User: The target comes from a DUF4402 domain-containing protein of Luteolibacter yonseiensis: MKTITLVRLAIYASLLIGPVHAAGPAGKRFGGFAAKQTFSFRVQDRQAFESKGSATVQTFQIPTGVPKFGIGQKVKFTIGKNGQLQGPGFSLPLEQGNNGYNQYLTQATPKNPTPDTALLTKTSSGKARQVALYFFHGKKPGSRHSVTYLLK

The starting minibinder is: MKISEIMAAVIDENNNLSLFRQVRDGDRIIFQKSGGDNEITFEIEVGNDSAEEIARKAARAMSKYLSPGTRLFFEIIDEEDGTIKLIEYTVERR

Modelled complex:
Amino acid sequence: MKTITLVRLAIYASLLIGPVHAAGPAGKRFGGFAAKQTFSFRVQDRQAFESKGSATVQTFQIPTGVPKFGIGQKVKFTIGKNGQLQGPGFSLPLEQGNNGYNQYLTQATPKNPTPDTALLTKTSSGKARQVALYFFHGKKPGSRHSVTYLLK
Amino acid sequence: MKISEIMAAVIDENNNLSLFRQVRDGDRIIFQKSGGDNEITFEIEVGNDSAEEIARKAARAMSKYLSPGTRLFFEIIDEEDGTIKLIEYTVERR
């Protein structure tokens, strides 16, 4: 078995892969998308989990500060001027991209203690196809709360 | 390491994205996914394993149910500081 993709073990989470590029005029692409490009997808699934000690359990609560989307809700995403995946209540820097998908990530830091991620898949022609969103909430070990959304 | 959570996503060879549900019970993590006509359930024991070893164990267990070329994505959250380690695995032939 072989791990093919980058393992981002660096705790110094502000590092993005290389000079993939800031937003610019015509022609700049960030993981295959231009700044201000938009996508709309509907929520297909929502799962929330709460950590209690060494266990996790499913919950229906969506904590304050985490985007609340309902099943079937249409969510608009916009590519920011620096390639971020932006939507209602979040903006996630591009971590890496290839022909099949883009990964977006904000690591937890003392200033931003809630790490969030997204995985965006692409069609064979490079169009955005599906998005998985992962929102984490909670500042203490053993009291984390996660909310995931799958959108198509 | 001590982990707070692990999240697992799957991109199949047709670029269809799906998620495994993860439930932790102490040193056991149970993965569950309903796929078409079948439900897939398995568990791994993590103990003091590194994030990489945890991902490898999960990928090995999942690969029994997945087509070669399927991409697996594990987001493993460190219990101490809340950081996320991202690990990708591609299901190989055999």
């Amino acid at each position: 078995m072989k791990t093919i993709t980058l393992v981002r073990l660096a705790i110094y989470a502000s590092l993005l892969i290389g000079p993939v590029h800031a937003a610019g005029p015509a022609g700049k692409r960030f993981g295959g998308f231009a700044a201000k490009q938009t996508f709309s997808f509907r929520v297909q699934d929502r799962q929330a989990f709460e950590s209690k000690g060494s266990a996790t359990v499913q919950t229906f609560q969506i904590p304050t500060g985490v985007p609340k989307f309902g099943i079937g809700q249409k969510v608009k995403f916009t590519i920011g001027k620096n390639g971020q995946l932006q939507g209602p209540g979040f903006s996630l820097p591009l971590e890496q991209g290839n022909n099949g998908y883009n990964q977006y990530l904000t690591q937890a830091t003392p200033k931003n203690p809630t790490p969030d991620t997204a995985l965006l898949t692409k069609t064979s022609s490079g169009k955005a196809r599906q998005v998985a969103l992962y929102f984490f909430h909670g500042k203490k070990p053993g009291s984390r709360h996660s909310v995931t959304y799958l959108l198509k | 390491m001590k982990i707070s959570e692990i999240m697992a996503a799957v991109i199949d060879e047709n670029n269809n994205l799906s998620l495994f549900r993860q439930v932790r019970d102490g040193d056991r993590i149970i993965f569950q996914k309903s796929g078409g006509d079948n439900e897939i359930t398995f568990e791994i024991e993590v103990g003091n394993d590194s994030a990489e070893e945890i991902a490898r164990k999960a990928a090995r267990a999942m690969s029994k149910y997945l087509s070669p070329g399927t991409r697996l994505f594990f987001e493993i959250i460190d219990e101490e500081d809340g950081t996320i380690k991202l690990i990708e695995y591609t299901v190989e032939r055999r």

Where do they meet?

Model: Mostly along the target's strands. Binder strands 1 and 5 cover target Y134 and F136, strand 2 runs from target R129 past F49 to T56, and strand 6 reaches target Y101 and P115. Every structure and effect on binding here is computed, not measured.

User: Taking the start as the incumbent, or best design so far, how does E5→A + R21→L + E92→Q fare?

Model: It ranks far worse. In the incumbent, E5 hydrogen-bonds to target S146, R21 lies against target F49, and loop residue E92 is peripheral. The candidate cannot be placed reliably, so the cause is unclear.

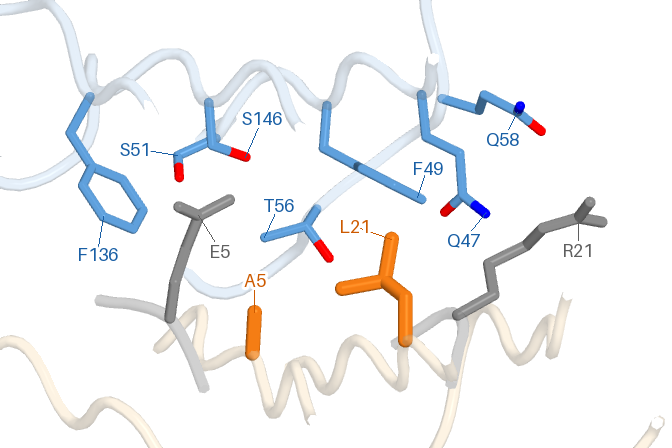
E5→A + R21→L overlaid on the earlier pose near target F49 and S146, with old side chains gray, new ones orange and target residues blue. The close-ups each come from a single predicted structure, whose polar contacts are dashed; the text counts only contacts that most of the models share.

User: And F73→V, in strand 5?

Model: It ranks about the same, so F73 stays. Valine still touches target Y101 and L119, suggesting the ring is dispensable.

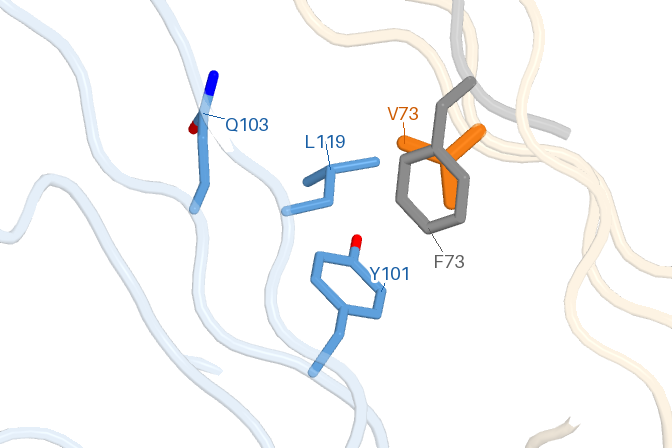
F73→V beside target Y101 and L119.

User: What about E5→L + M7→W + E88→M?

Model: It underperforms badly in silico, with no dependable placement. Hydrogen-bonding groups for target S146 and Y101 are removed, and tryptophan may crowd target Y134 and F136, where methionine fits.

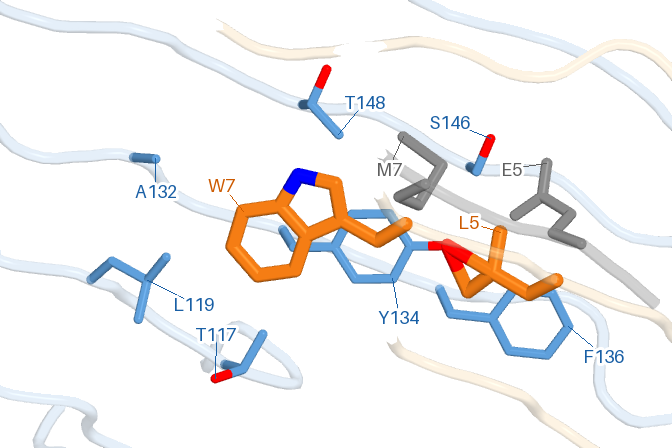
M7→W + E5→L near target Y134, F136 and S146.

User: Q22→I + I84→H + E88→N?

Model: The predicted effect is negative. Binder position 22 stays peripheral. In strand 6, histidine reaches target L105 and T117 as well as P115, and asparagine keeps the bond to target Y101. However, binder M7 loses packing and R24 a backbone bond, which may outweigh the gains.

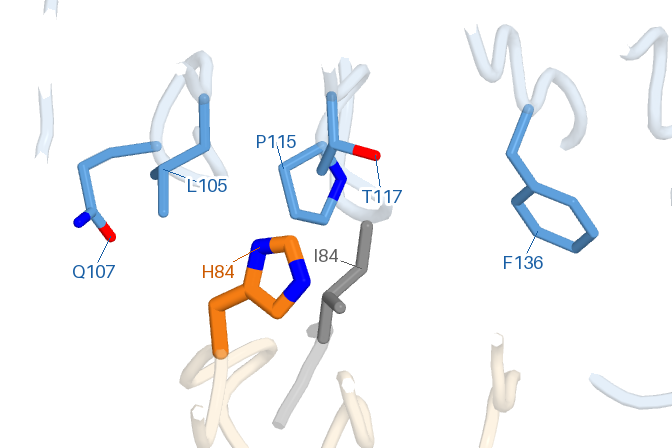
I84→H among target L105, P115 and T117.

User: How about L17→Q + A59→Q + R71→Y?

Model: This candidate ranks far worse and has no trustworthy pose. Binder L17 nestles among target T121, V131, A132 and L150, whereas the other two positions hardly engage. A polar amide in that largely hydrophobic patch is a plausible cause, though not isolated.

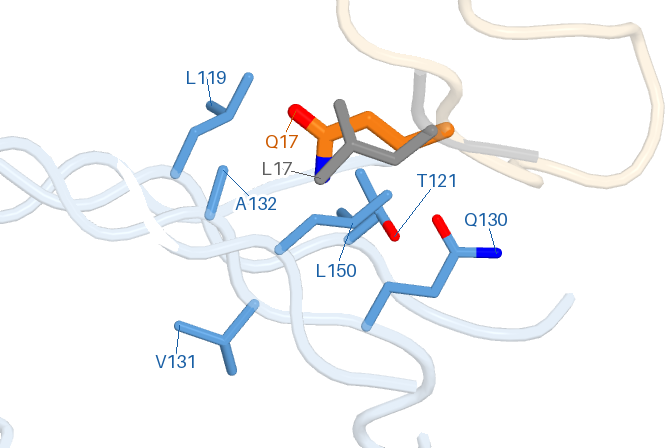
L17→Q facing target V131, A132 and L150.

User: I77→P?

Model: The predicted effect is strongly negative. Proline still meets target F136, but binder R24 and G26 lose backbone bonds to target T56 and S54. Lacking an amide hydrogen, proline may distort strand 5 and unsettle the sheet.

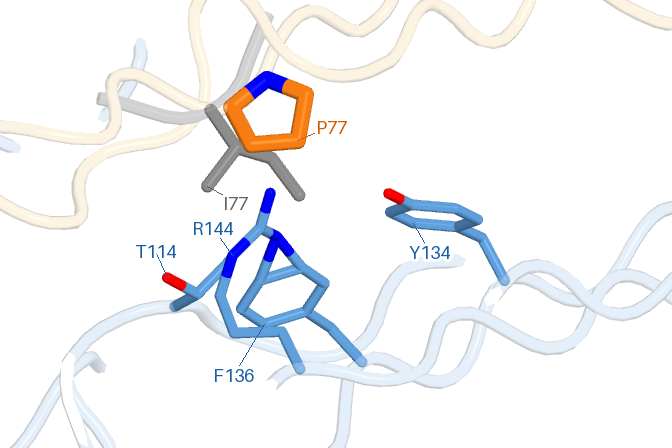
I77→P beside target F136.

User: What does A8→M + R21→E do?

Model: It ranks far worse. Binder A8 only grazes target Y134, while the residue lying on target F49 reverses charge. Without a reliable pose, contacts cannot settle the cause.

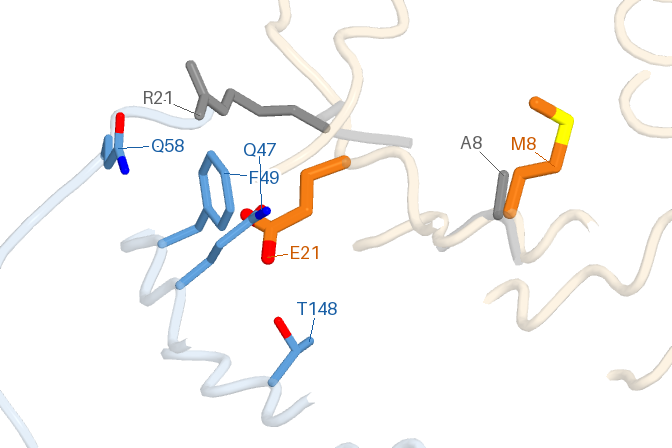
R21→E + A8→M overlaid on the earlier pose near target F49 and T148.

User: And N15→G + N16→D?

Model: It outperforms the incumbent in silico and replaces it. At the start of strand 2, aspartate turns a hydrogen bond with target R129 into a salt bridge. The pose shifts, and glycine's backbone also bonds to that arginine, replacing asparagine's link to target K122. Charge pairing and backbone freedom may both help.

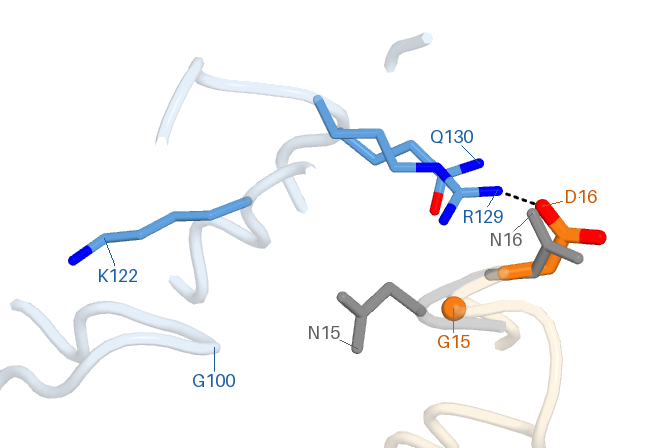
N15→G + N16→D near target K122 and R129.

User: M7→H + Q22→V + I77→V?

Model: This ranks better, and all three mutations carry forward. Histidine keeps methionine's contacts with target Y134 and T148, adds F49 and F136, and hydrogen-bonds to S146. Binder V22 remains marginal, and V77 keeps target F136 but leaves Y134. A polar ring seems suited to these aromatic and hydroxyl groups, though its contribution is not isolated.

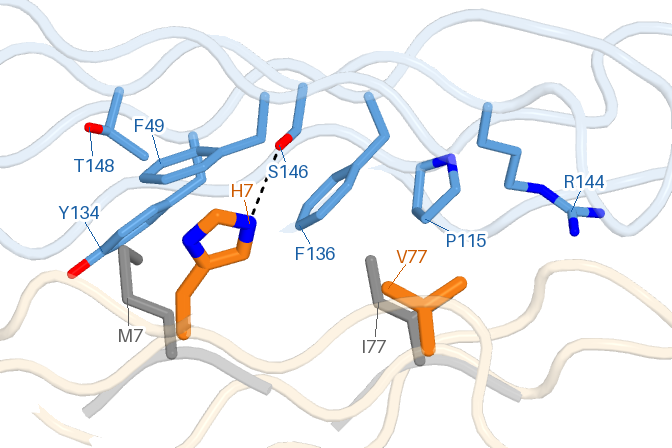
M7→H + I77→V around target Y134, F136 and S146.

User: How does A8→F + R21→W + D25→M compare?

Model: It underperforms heavily in silico. Tryptophan spreads from target F49 to Q47 and Q58, while the other two mutations make little or no contact. Binder H7 and L86 lose some packing, but that hardly explains so large a drop.

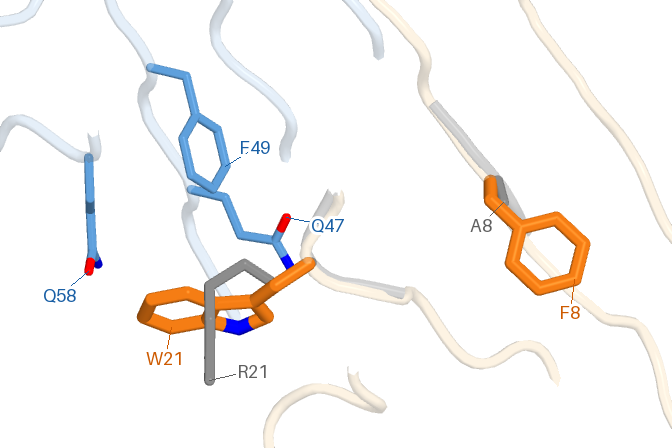
R21→W + A8→F with target Q47, F49 and Q58.

User: E75→Q + D78→E, both in strand 5?

Model: The candidate ranks worse. Glutamine stays on target Y134 and bonds to T117, while binder position 78 still only brushes target R144. Elsewhere, binder N14 loses target R129 and L17 loses target V131. Those losses, or the removed charge, may matter.

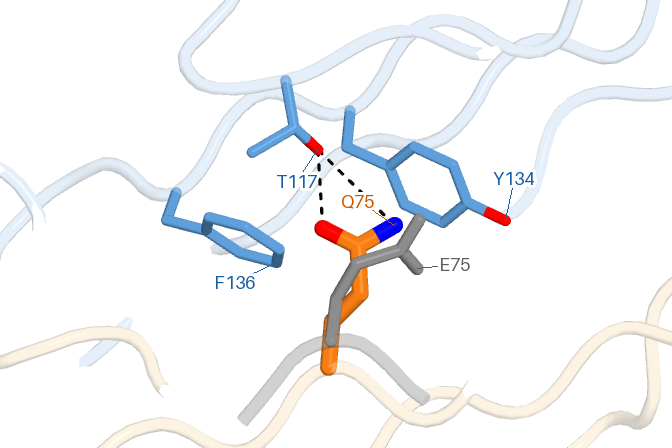
E75→Q beside target T117 and Y134.

User: What about A9→M + R24→Q + R71→V?

Model: The predicted effect is large and negative. Methionine gains packing around target A132 and L150, and binder position 71 stays peripheral. But the pose shifts, and R24's hydrogen bonds to target G53, S54 and T56 vanish, suggesting that this end of strand 2 comes loose.

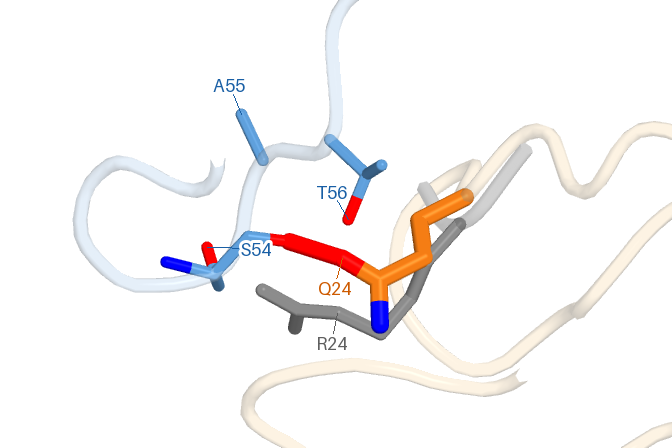
R24→Q near target S54 and T56, with the old binder overlaid on the new pose.

User: E75→F + E79→N?

Model: It ranks far worse. Phenylalanine extends from target Y134 to T117, L119 and F136, but binder loop position 79 gives up target P141 and its bond to R144. The binder moves, perhaps to accommodate the ring, and its E5, H7 and L17 lose contacts.

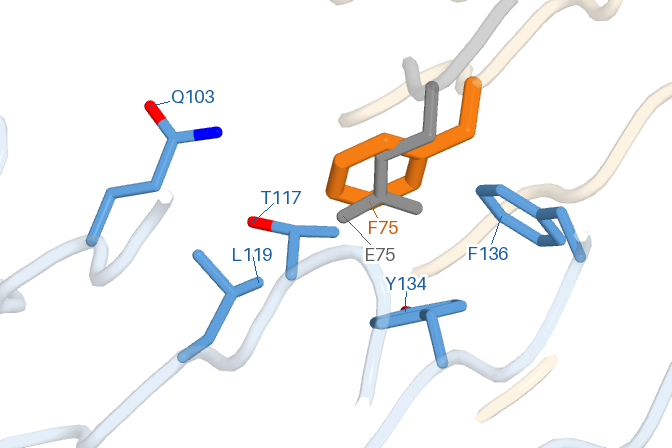
E75→F among target T117, L119, Y134 and F136.

User: And E5→F?

Model: The predicted effect is positive, making this the incumbent. Glutamate's bond to target S146 goes, but the ring settles among target F49, E50, S51, T56, F136, R144, H145 and S146. It probably fills a partly aromatic hollow. The earlier alanine and leucine are smaller, but came with other mutations, so they are not clean comparisons.

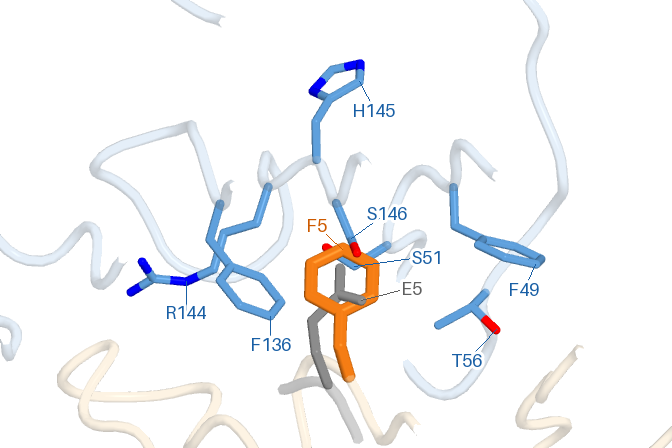
E5→F among target F49, T56, F136 and H145.

User: What does E75→V do?

Model: It underperforms in silico. Valine touches target Y134 and F136 but cannot make the hydrogen bond that glutamate now offers that tyrosine. Binder N14 and G15 also lose their bonds to target R129. Since glutamine and phenylalanine appear in losing candidates too, the carboxylate may be preferred.

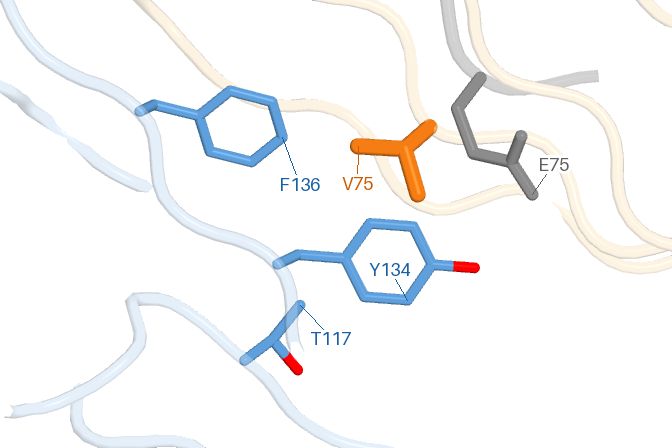
E75→V beside target Y134 and F136.

User: L17→I + V23→F + R24→I, along strand 2?

Model: This ranks worse. Binder I17 loses target A132, and F23 touches only target F49, as valine does. Binder I24 keeps the backbone bonds to target T56 but loses S54. Either leucine's shape or arginine's polar reach could be missed.

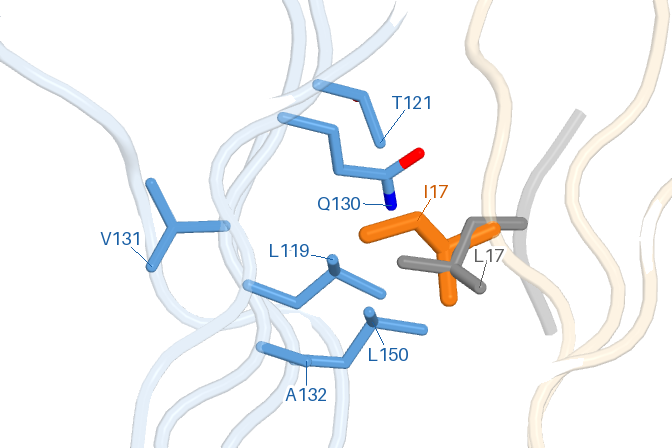
L17→I near target V131, A132 and L150.

User: Which design comes out best overall?

Model: The one carrying E5→F + M7→H + N15→G + N16→D + Q22→V + I77→V. It ranks far better than the start, with a confidently predicted interface: MKISFIHAAVIDENGDLSLFRVVRDGDRIIFQKSGGDNEITFEIEVGNDSAEEIARKAARAMSKYLSPGTRLFFEIVDEEDGTIKLIEYTVERR

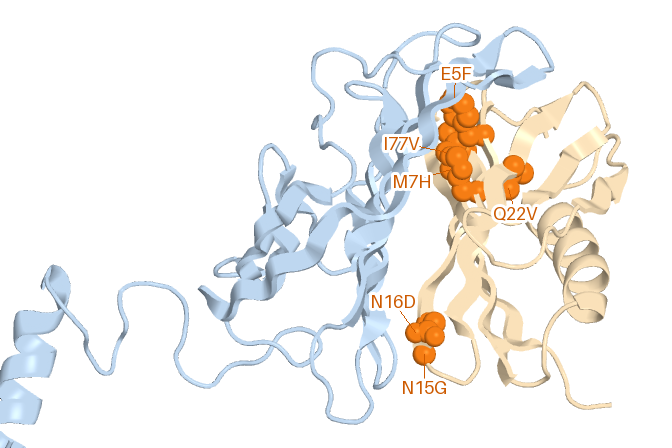
The final complex, with target pale blue, binder pale orange and side chains changed from the start as orange spheres.

User: What does this target want from a binder?

Model: On binder strand 1, the predictions favor an aromatic ring at 5, between target F49 and F136, the only gain traced to a single mutation. They also favor a design with histidine at 7, bonding to target S146. On strand 2, they favor glycine at 15 with an acid at 16 facing target R129, leucine at 17 in the hydrophobic patch, and arginine at 24 by target S54 and T56. On strand 5, they favor glutamate at 75 by target Y134 and accept either phenylalanine or valine at 73.

They argue against proline at binder position 77 and valine at 75. Less certainly, because those mutations come in groups, they argue against replacing binder L17, R21, R24 or E88. Extra packing alone does not ensure better predicted binding, especially when existing hydrogen bonds are lost.